# Side-chain replacements in a phosphoesterase minibinder

Target, a phosphoesterase from Peptostreptococcaceae: MKIGFVSDTHGDEESLERAVSFMKDYDAIIHTGDVLSYGYNSPCFLTEYIKTLSNIYFVRGNGDYFDGMTLMNKSIDDFEKIFTFGNLKIFATHGFVHSIEHYKQKASDAKCQILVYGHTHVKKMEKVGDLILLNPGSTSRPRDFIKSFAYLEDDILKLYDLETFEILDQMKVFY

Starting minibinder, 69 residues: MSEEVKKLMEEFVKKFVKKYELSDDFKIIIKSSNTFLLIPKNEEEGATFFFEFFYNGESFKVLSAERRD

Here is the predicted structure of the unmutated complex.
């Protein structure tokens, strides 16, 4: 099972395409929100690029406006969602409606292996009990200086530098 | 907003508030024939949320979501 995680793209088609092209044989990509530039509602290279993608799924960020989402011909109505791939359960949210502690509890109660979020533009991969807390960081506007994304290939979750494709961190996912 | 759409709105809001664990203490402001604001209080976060929805003739969609302190 090959699952990509990206977030906080903020209208940058080139950065998203770079991450997606690396994940050649992905089964799914979860984008954890703030896809377009804040307030941007016109067709652009990013909306046209996203329309060409299959098996990309979204949760709603605070910067995601409906008009822009309609241009991508994708659904982004959910502020949180559980994705299930066989035995693998992933709780996804942008993380702006409630505290991260709220989402940790909710994902743990739902027996998810991964809680993936965004919003902060700061990459993170940390195991908290049986739950992996993942922020893939921003593909375009990192606040921690490194554009990043995450990719799960079978049972190894890796956090990548988007510019170099160096592995910044990794851990095993038990599911 | 028609009475038919208002009934659908009220049902939708109850489900939305429950789904996202928002406060039962909320306000609804109807802005047009097909748009409204939902303003739940979130005392834990010390913030007020403004969810704007519109009715597309079939279902309610989130137009925008803002957090204000």
């Amino acid at each position: 099972m090959k699952i990509g995680f990206v977030s906080d793209t903020h209208g940058d088609e080139e950065s998203l395409e770079r991450a997606v092209s690396f994940m050649k044989d992905y089964d799914a990509i979860i984008h954890t929100g703030d896809v377009l530039s804040y307030g941007y509602n016109s067709p652009c290279f990013l909306t046209e690029y996203i329309k060409t993608l299959s098996n990309i799924y979204f949760v709603r960020g605070n910067g995601d406006y409906f008009d822009g989402m309609t241009l991508m011909n994708k659904s982004i109505d959910d502020f949180e969602k559980i994705f299930t791939f066989g035995n693998l359960k992933i709780f996804a949210t942008h993380g702006f409606v409630h505290s991260i502690e709220h989402y940790k509890q909710k994902a743990s109660d739902a027996k998810c292996q991964i809680l993936v979020y965004g919003h902060t533009h700061v990459k993170k991969m940390e195991k908290v009990g049986d739950l992996i807390l993942l922020n893939p960081g921003s593909t375009s506007r990192p606040r921690d200086f490194i554009k990043s994304f995450a990719y799960l290939e079978d049972d190894i979750l890796k956090l990548y530098d988007l510019e170099t494709f160096e592995i910044l961190d990794q851990m095993k996912v038990f599911y | 907003m028609s009475e038919e759409v208002k009934k659908l709105m009220e049902e939708f809001v109850k489900k939305f508030v429950k789904k996202y664990e928002l406060s039962d203490d909320f306000k609804i402001i109807i802005k047009s024939s097909n748009t409204f604001l939902l303003i739940p209080k979130n005392e834990e976060e010390g913030a007020t949320f403004f969810f704007e929805f519109f009715y597309n003739g079939e279902s309610f969609k989130v137009l925008s979501a803002e957090r204000r302190d």

The target site combines hydrophobic Phe66, Phe79, Phe96 and Val97 with polar residues including Arg60, Asp77, His98, Ser99, His102 and Lys106. The binder meets it with helix 1, the following loop, and strands 3 and 4. All structures and binding outcomes here come from computation, not experiment. Each design is built on the reference, the best design so far, and compared with it.

## E21D

Binder loop residue Glu21 hydrogen-bonds to target His102 and forms a salt bridge with Lys106. Once E21D is adopted, the binder is predicted to bind more tightly. Asp21 keeps both interactions and adds a backbone hydrogen bond to target His98, while binder Lys19 gains one to Lys106. The shorter side chain may draw the loop closer, outweighing repulsion from nearby target Glu80. This becomes the reference.

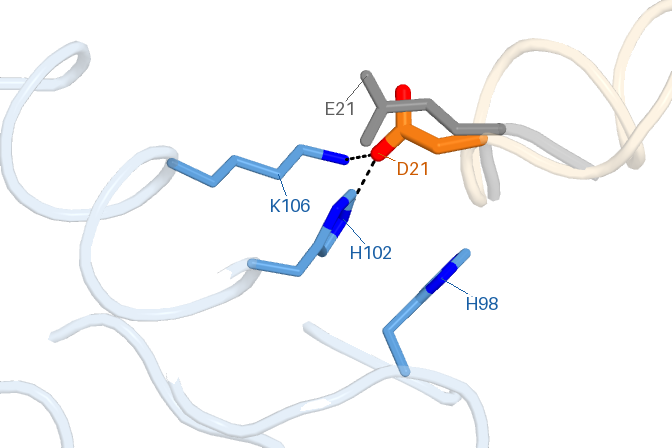
E21D beside target His98, His102 and Lys106, with the old side chain gray, the new one orange and target residues blue. Dashes in these pictures mark polar contacts in a single prediction; a bond that most other predictions lack is treated as absent in the text.

## D21N/E44Y/K61Y

Binder Asp21 and Lys61 form salt bridges with target Lys106 and Asp77, respectively; loop residue Glu44 has no lasting contact. Following these replacements, predicted binding is reduced. Asn21 hydrogen-bonds to Lys106, Tyr61 retains contact with target Phe66, and Tyr44 lies against target Val97, His98 and Ser99. Both salt bridges disappear, which may cost more than Tyr44 adds. The reference stands.

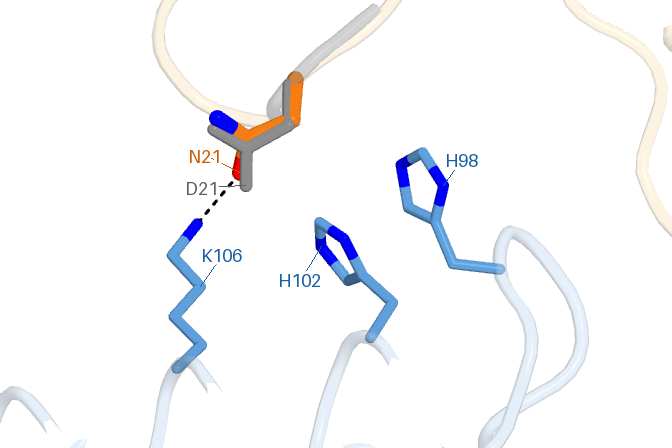
D21N with target His98, His102 and Lys106.

## F49N/K61H

Binder Phe49, on strand 3, rests against target Phe96 and Val97, while Lys61, on strand 4, contacts target Phe66 and Asp77. Computed affinity following F49N/K61H turns out higher. Asn49 hydrogen-bonds to the Val97 backbone, and His61 to Asp77 while still touching Phe66. Binder Phe51 and Arg67 gain contact with Val97 and Phe96, respectively, perhaps covering for the lost ring. Both replacements carry forward, their separate contributions unresolved.

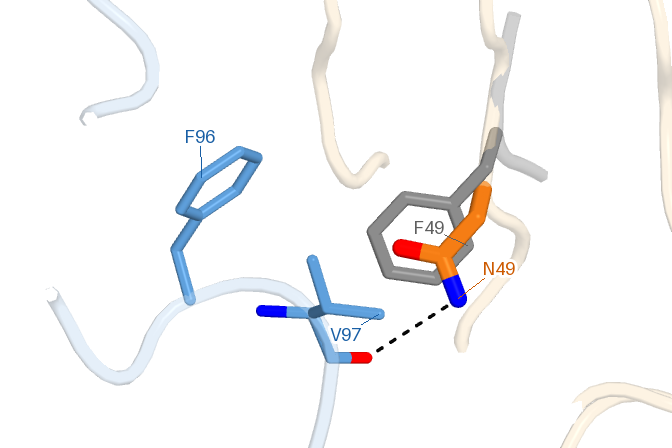
F49N with target Phe96 and Val97.

## F26Y/N56D/R68I

Binder loop residues Phe26 and Asn56, and Arg68 on strand 4, have no persistent target contacts. The triple replacement leaves predicted affinity about the same. The new residues also stay off the interface, which probably explains the result. None is kept.

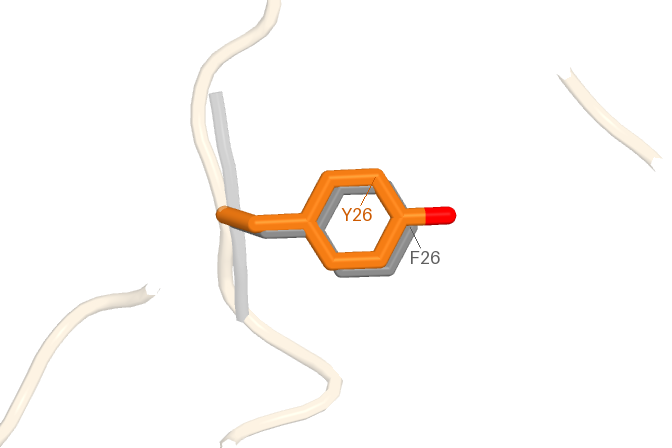
F26Y, with no target residue close enough to draw.

## Y20F/L22F/R67Y

Binder Tyr20, on helix 1, lies against target Phe79 and Glu80 and hydrogen-bonds to the Phe79 backbone. Binder Leu22 grazes target Val97 and His98; binder Arg67 touches target Phe96 and bonds to the His98 backbone. With Y20F/L22F/R67Y in place, the binder is expected to bind far more loosely. No reliable bound arrangement emerges, so the new contacts are unknown. Losing the hydroxyl and guanidinium groups that recognize target backbone is a plausible cause, but no replacement is isolated. The reference stays.

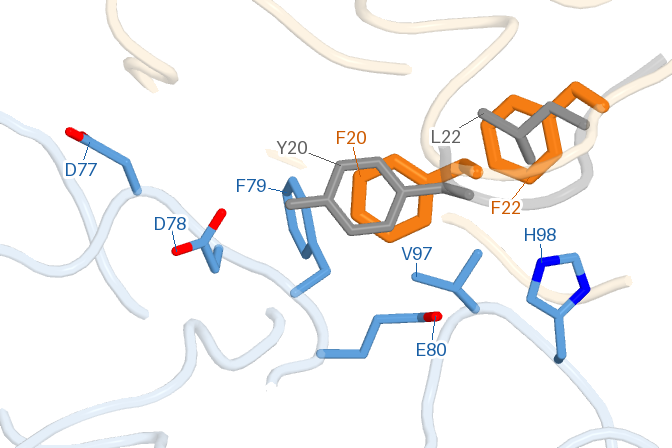
Y20F/L22F with target Asp77, Asp78, Phe79, Glu80, Val97 and His98.

## A65L

Binder Ala65, on strand 4, nestles against target Phe79 and Phe96. Following A65L, modelled binding is greatly reduced. Leu65 touches both rings and also target Asn62, but binder Asn49 loses its hold on target Val97. The larger side chain probably wedges the sheet away from the target. Alanine stays.

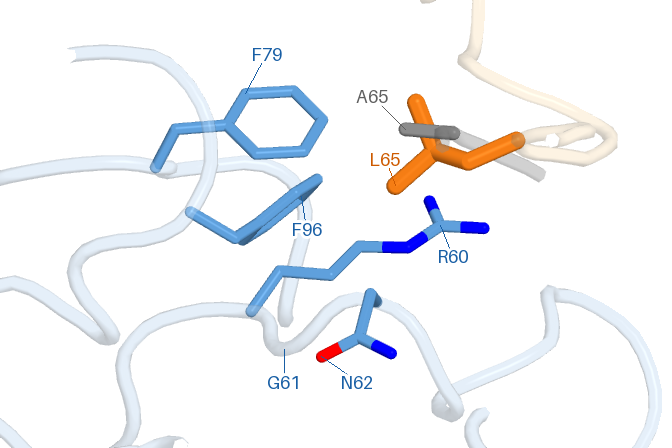
A65L with target Arg60, Gly61, Asn62, Phe79 and Phe96.

## N34D

Binder Asn34 sits in a loop without steady target contact. Predicted affinity following N34D turns out lower. Asp34 also lacks a partner; elsewhere, binder Glu66 gains a hydrogen bond to target Asn62, and binder Asn49 disengages from target Val97. That loss may matter, though the contacts do not show how Asp34 would cause it. The replacement is dropped.

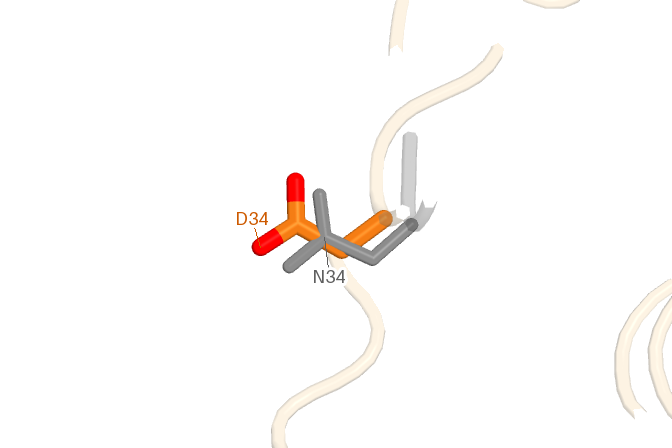
N34D, with no target residue within drawing range.

## F54K/H61I/V62L

On the binder's sheet, Phe54 touches target Phe66, His61 contacts Phe66 and Asp77, and Val62 meets Arg60 and Phe79. The combined replacement compromises computed affinity. Lys54 leaves Phe66, Ile61 keeps that contact but cannot hydrogen-bond to Asp77, and Leu62 preserves valine's interactions. Binder Tyr20 also loses its bond to Phe79, and binder Phe51 its contact with target Val97. Any of these losses could contribute, and the reference is retained.

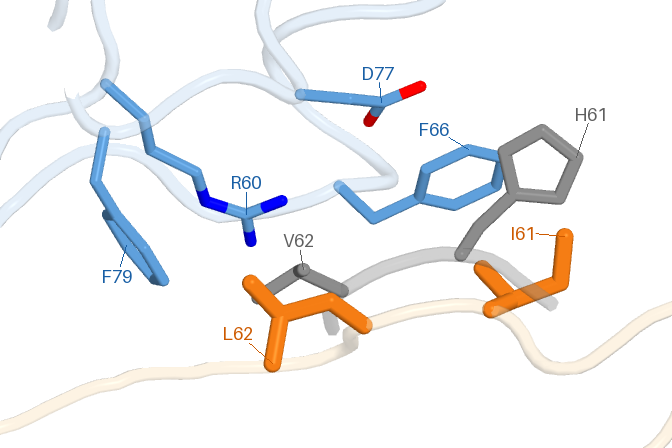
H61I/V62L with target Arg60, Phe66, Asp77 and Phe79.

## N49L

Binder Asn49 touches target Val97 and hydrogen-bonds to its backbone. Once N49L is introduced, the binder is predicted to bind more loosely. Leu49 only brushes Val97, and binder Asp21 loses its backbone bond to target His98, although binder Arg67 gains a bond to the target's Phe96 backbone. Since leucine is similar in size, the polar amide seems to be what suits this spot. Asparagine stays.

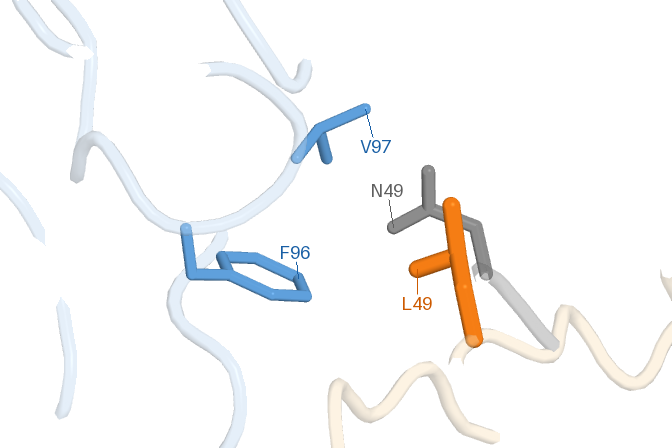
N49L with target Phe96 and Val97.

## F54M

Binder Phe54, on strand 3, leans on target Phe66. Following F54M, predicted binding is essentially unaltered. Met54 makes the same contact, suggesting that an aromatic ring is unnecessary here. The reference is unchanged.

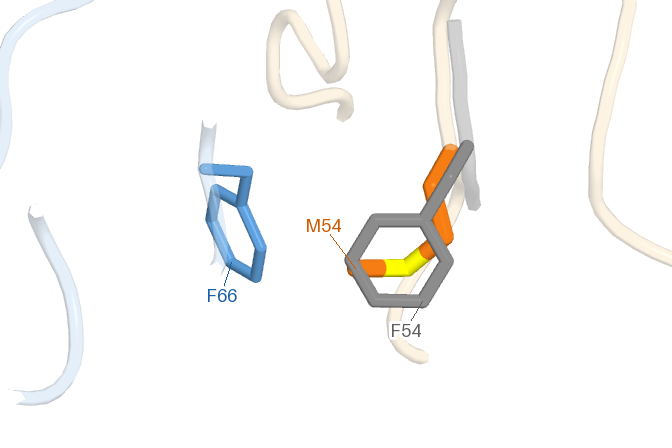
F54M with target Phe66.

## D24L/P40V/F54I

Binder Asp24, in a loop, and Pro40, on strand 2, lack stable target contacts, while Phe54 touches target Phe66. Modelled affinity following these replacements turns out higher. Leu24 and Val40 remain off the interface, and Ile54 only skims Phe66. However, binder Glu45 now settles against target Ser99, hydrogen-bonding to its side chain and backbone. Removing proline might let the Glu45 loop shift, but no single replacement can be credited. All three enter the reference.

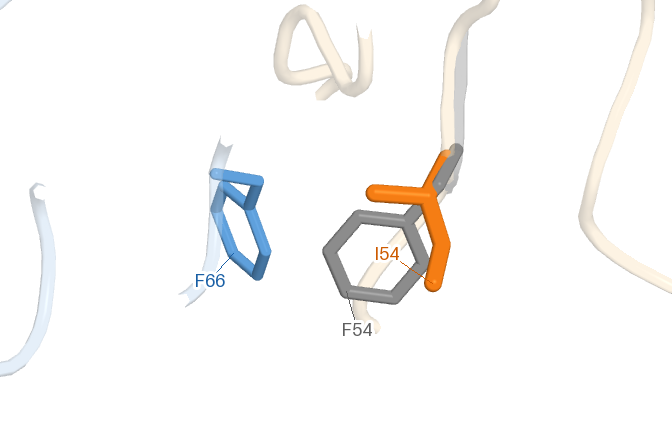
F54I with target Phe66.

## E45Q

Binder Glu45 engages both the side chain and backbone of target Ser99. E45Q compromises predicted affinity. Gln45 keeps only the side-chain hydrogen bond. A carboxylate accepts hydrogen bonds through both oxygens, so it probably fits this serine better than an amide does. Glutamate stays.

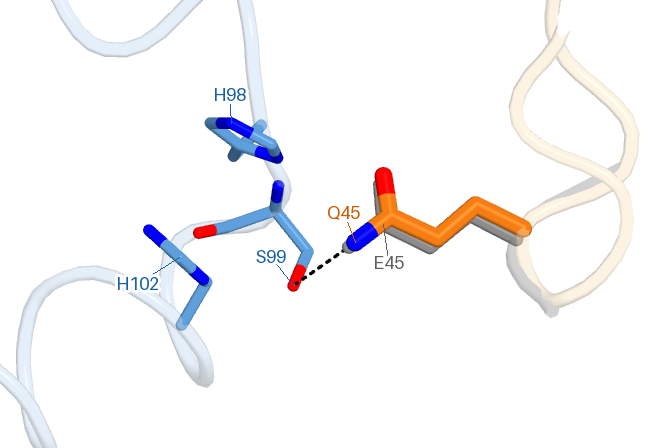
E45Q with target His98, Ser99 and His102.

## V5L/N34D

Neither binder Val5, on helix 1, nor Asn34 contacts the target consistently. With V5L/N34D in place, the binder is expected to bind about as before. Neither new residue engages the target, and neither is kept. The earlier penalty for N34D may depend on the surrounding sequence or be offset by Leu5.

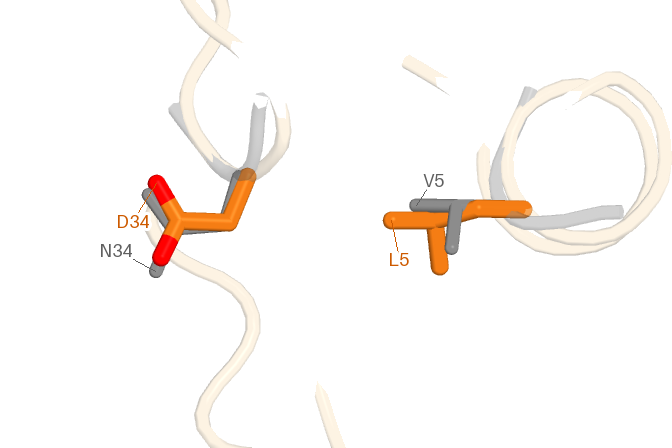
V5L/N34D, with no target residue near enough to show.

## S59K

Binder Ser59 occupies a loop with no regular target partner. Following S59K, computed binding is practically unaltered. Lys59 finds no partner either, so its charge probably contributes little. The reference stands.

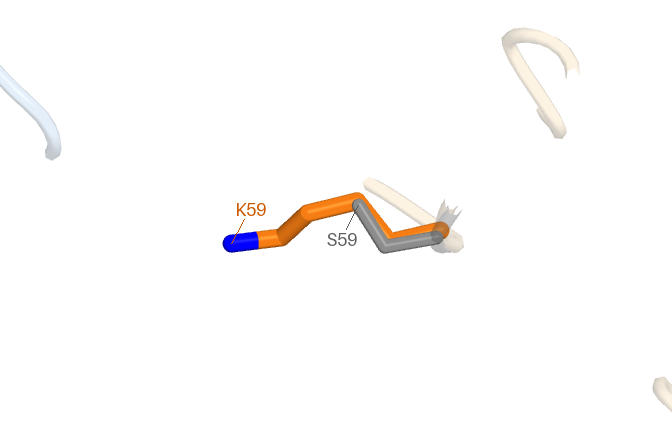
S59K, with no target residue close enough to draw.

## N42R/A65M/E66L

Binder Asn42, on strand 2, grazes target His98. On strand 4, Ala65 sits against target Phe79 and Phe96, and Glu66 brushes Phe96. Predicted affinity following these replacements turns out much lower. Arg42 hydrogen-bonds to His98 and the target's Val97 backbone, Met65 extends to target Gly61 and Asn62, and Leu66 remains marginal. Meanwhile, binder Glu45 loses target Ser99 entirely. Given A65L, crowding at position 65 is a likely cause, though it is not isolated here. None is kept.

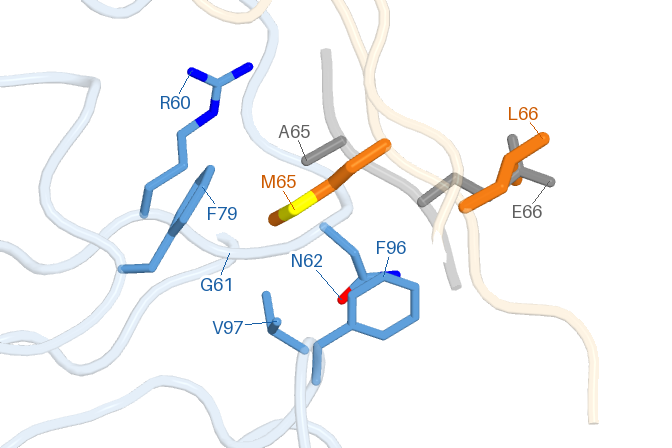
A65M/E66L with target Arg60, Gly61, Asn62, Phe79, Phe96 and Val97.

## Final design: E21D/D24L/P40V/F49N/F54I/K61H

The best design overall, predicted to bind far more tightly than the start: MSEEVKKLMEEFVKKFVKKYDLSLDFKIIIKSSNTFLLIVKNEEEGATNFFEFIYNGESFHVLSAERRD

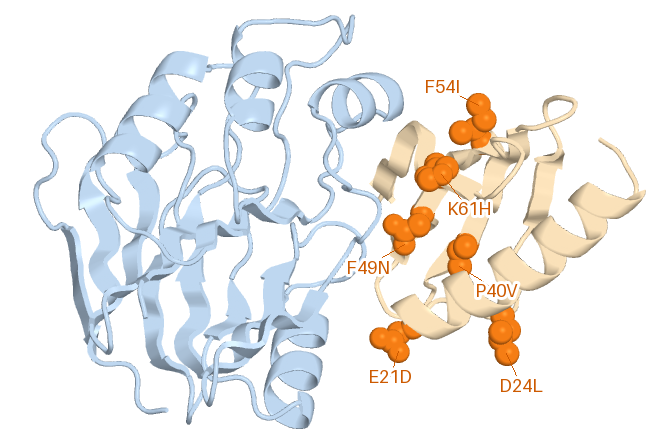
The final complex, with the target pale blue, the binder pale orange and side chains that differ from the start as orange spheres.

## What the target wants

The predictions favor a close-fitting hydrophobic center, with binder Phe16, Tyr20, Phe51, Val62 and a small Ala65 around target Phe79. The backbone of binder Val62 and Leu63 anchors strand 4 to target Arg60 and Phe66.

Around that center, they favor specific polar side chains on the binder: a short acid at 21 for target His102 and Lys106, glutamate at 45 for Ser99, and asparagine at 49 for the Val97 backbone. Histidine at 61 for target Asp77, and binder Tyr20 and Arg67 for target backbone, also appear useful, though these change only in combinations. Binder position 54 tolerates nonaromatic hydrophobic residues.

The predictions disfavor bulk at binder position 65 and the removal of these polar partners. Extra contacts at one position are a poor trade when they displace established hydrogen bonds elsewhere.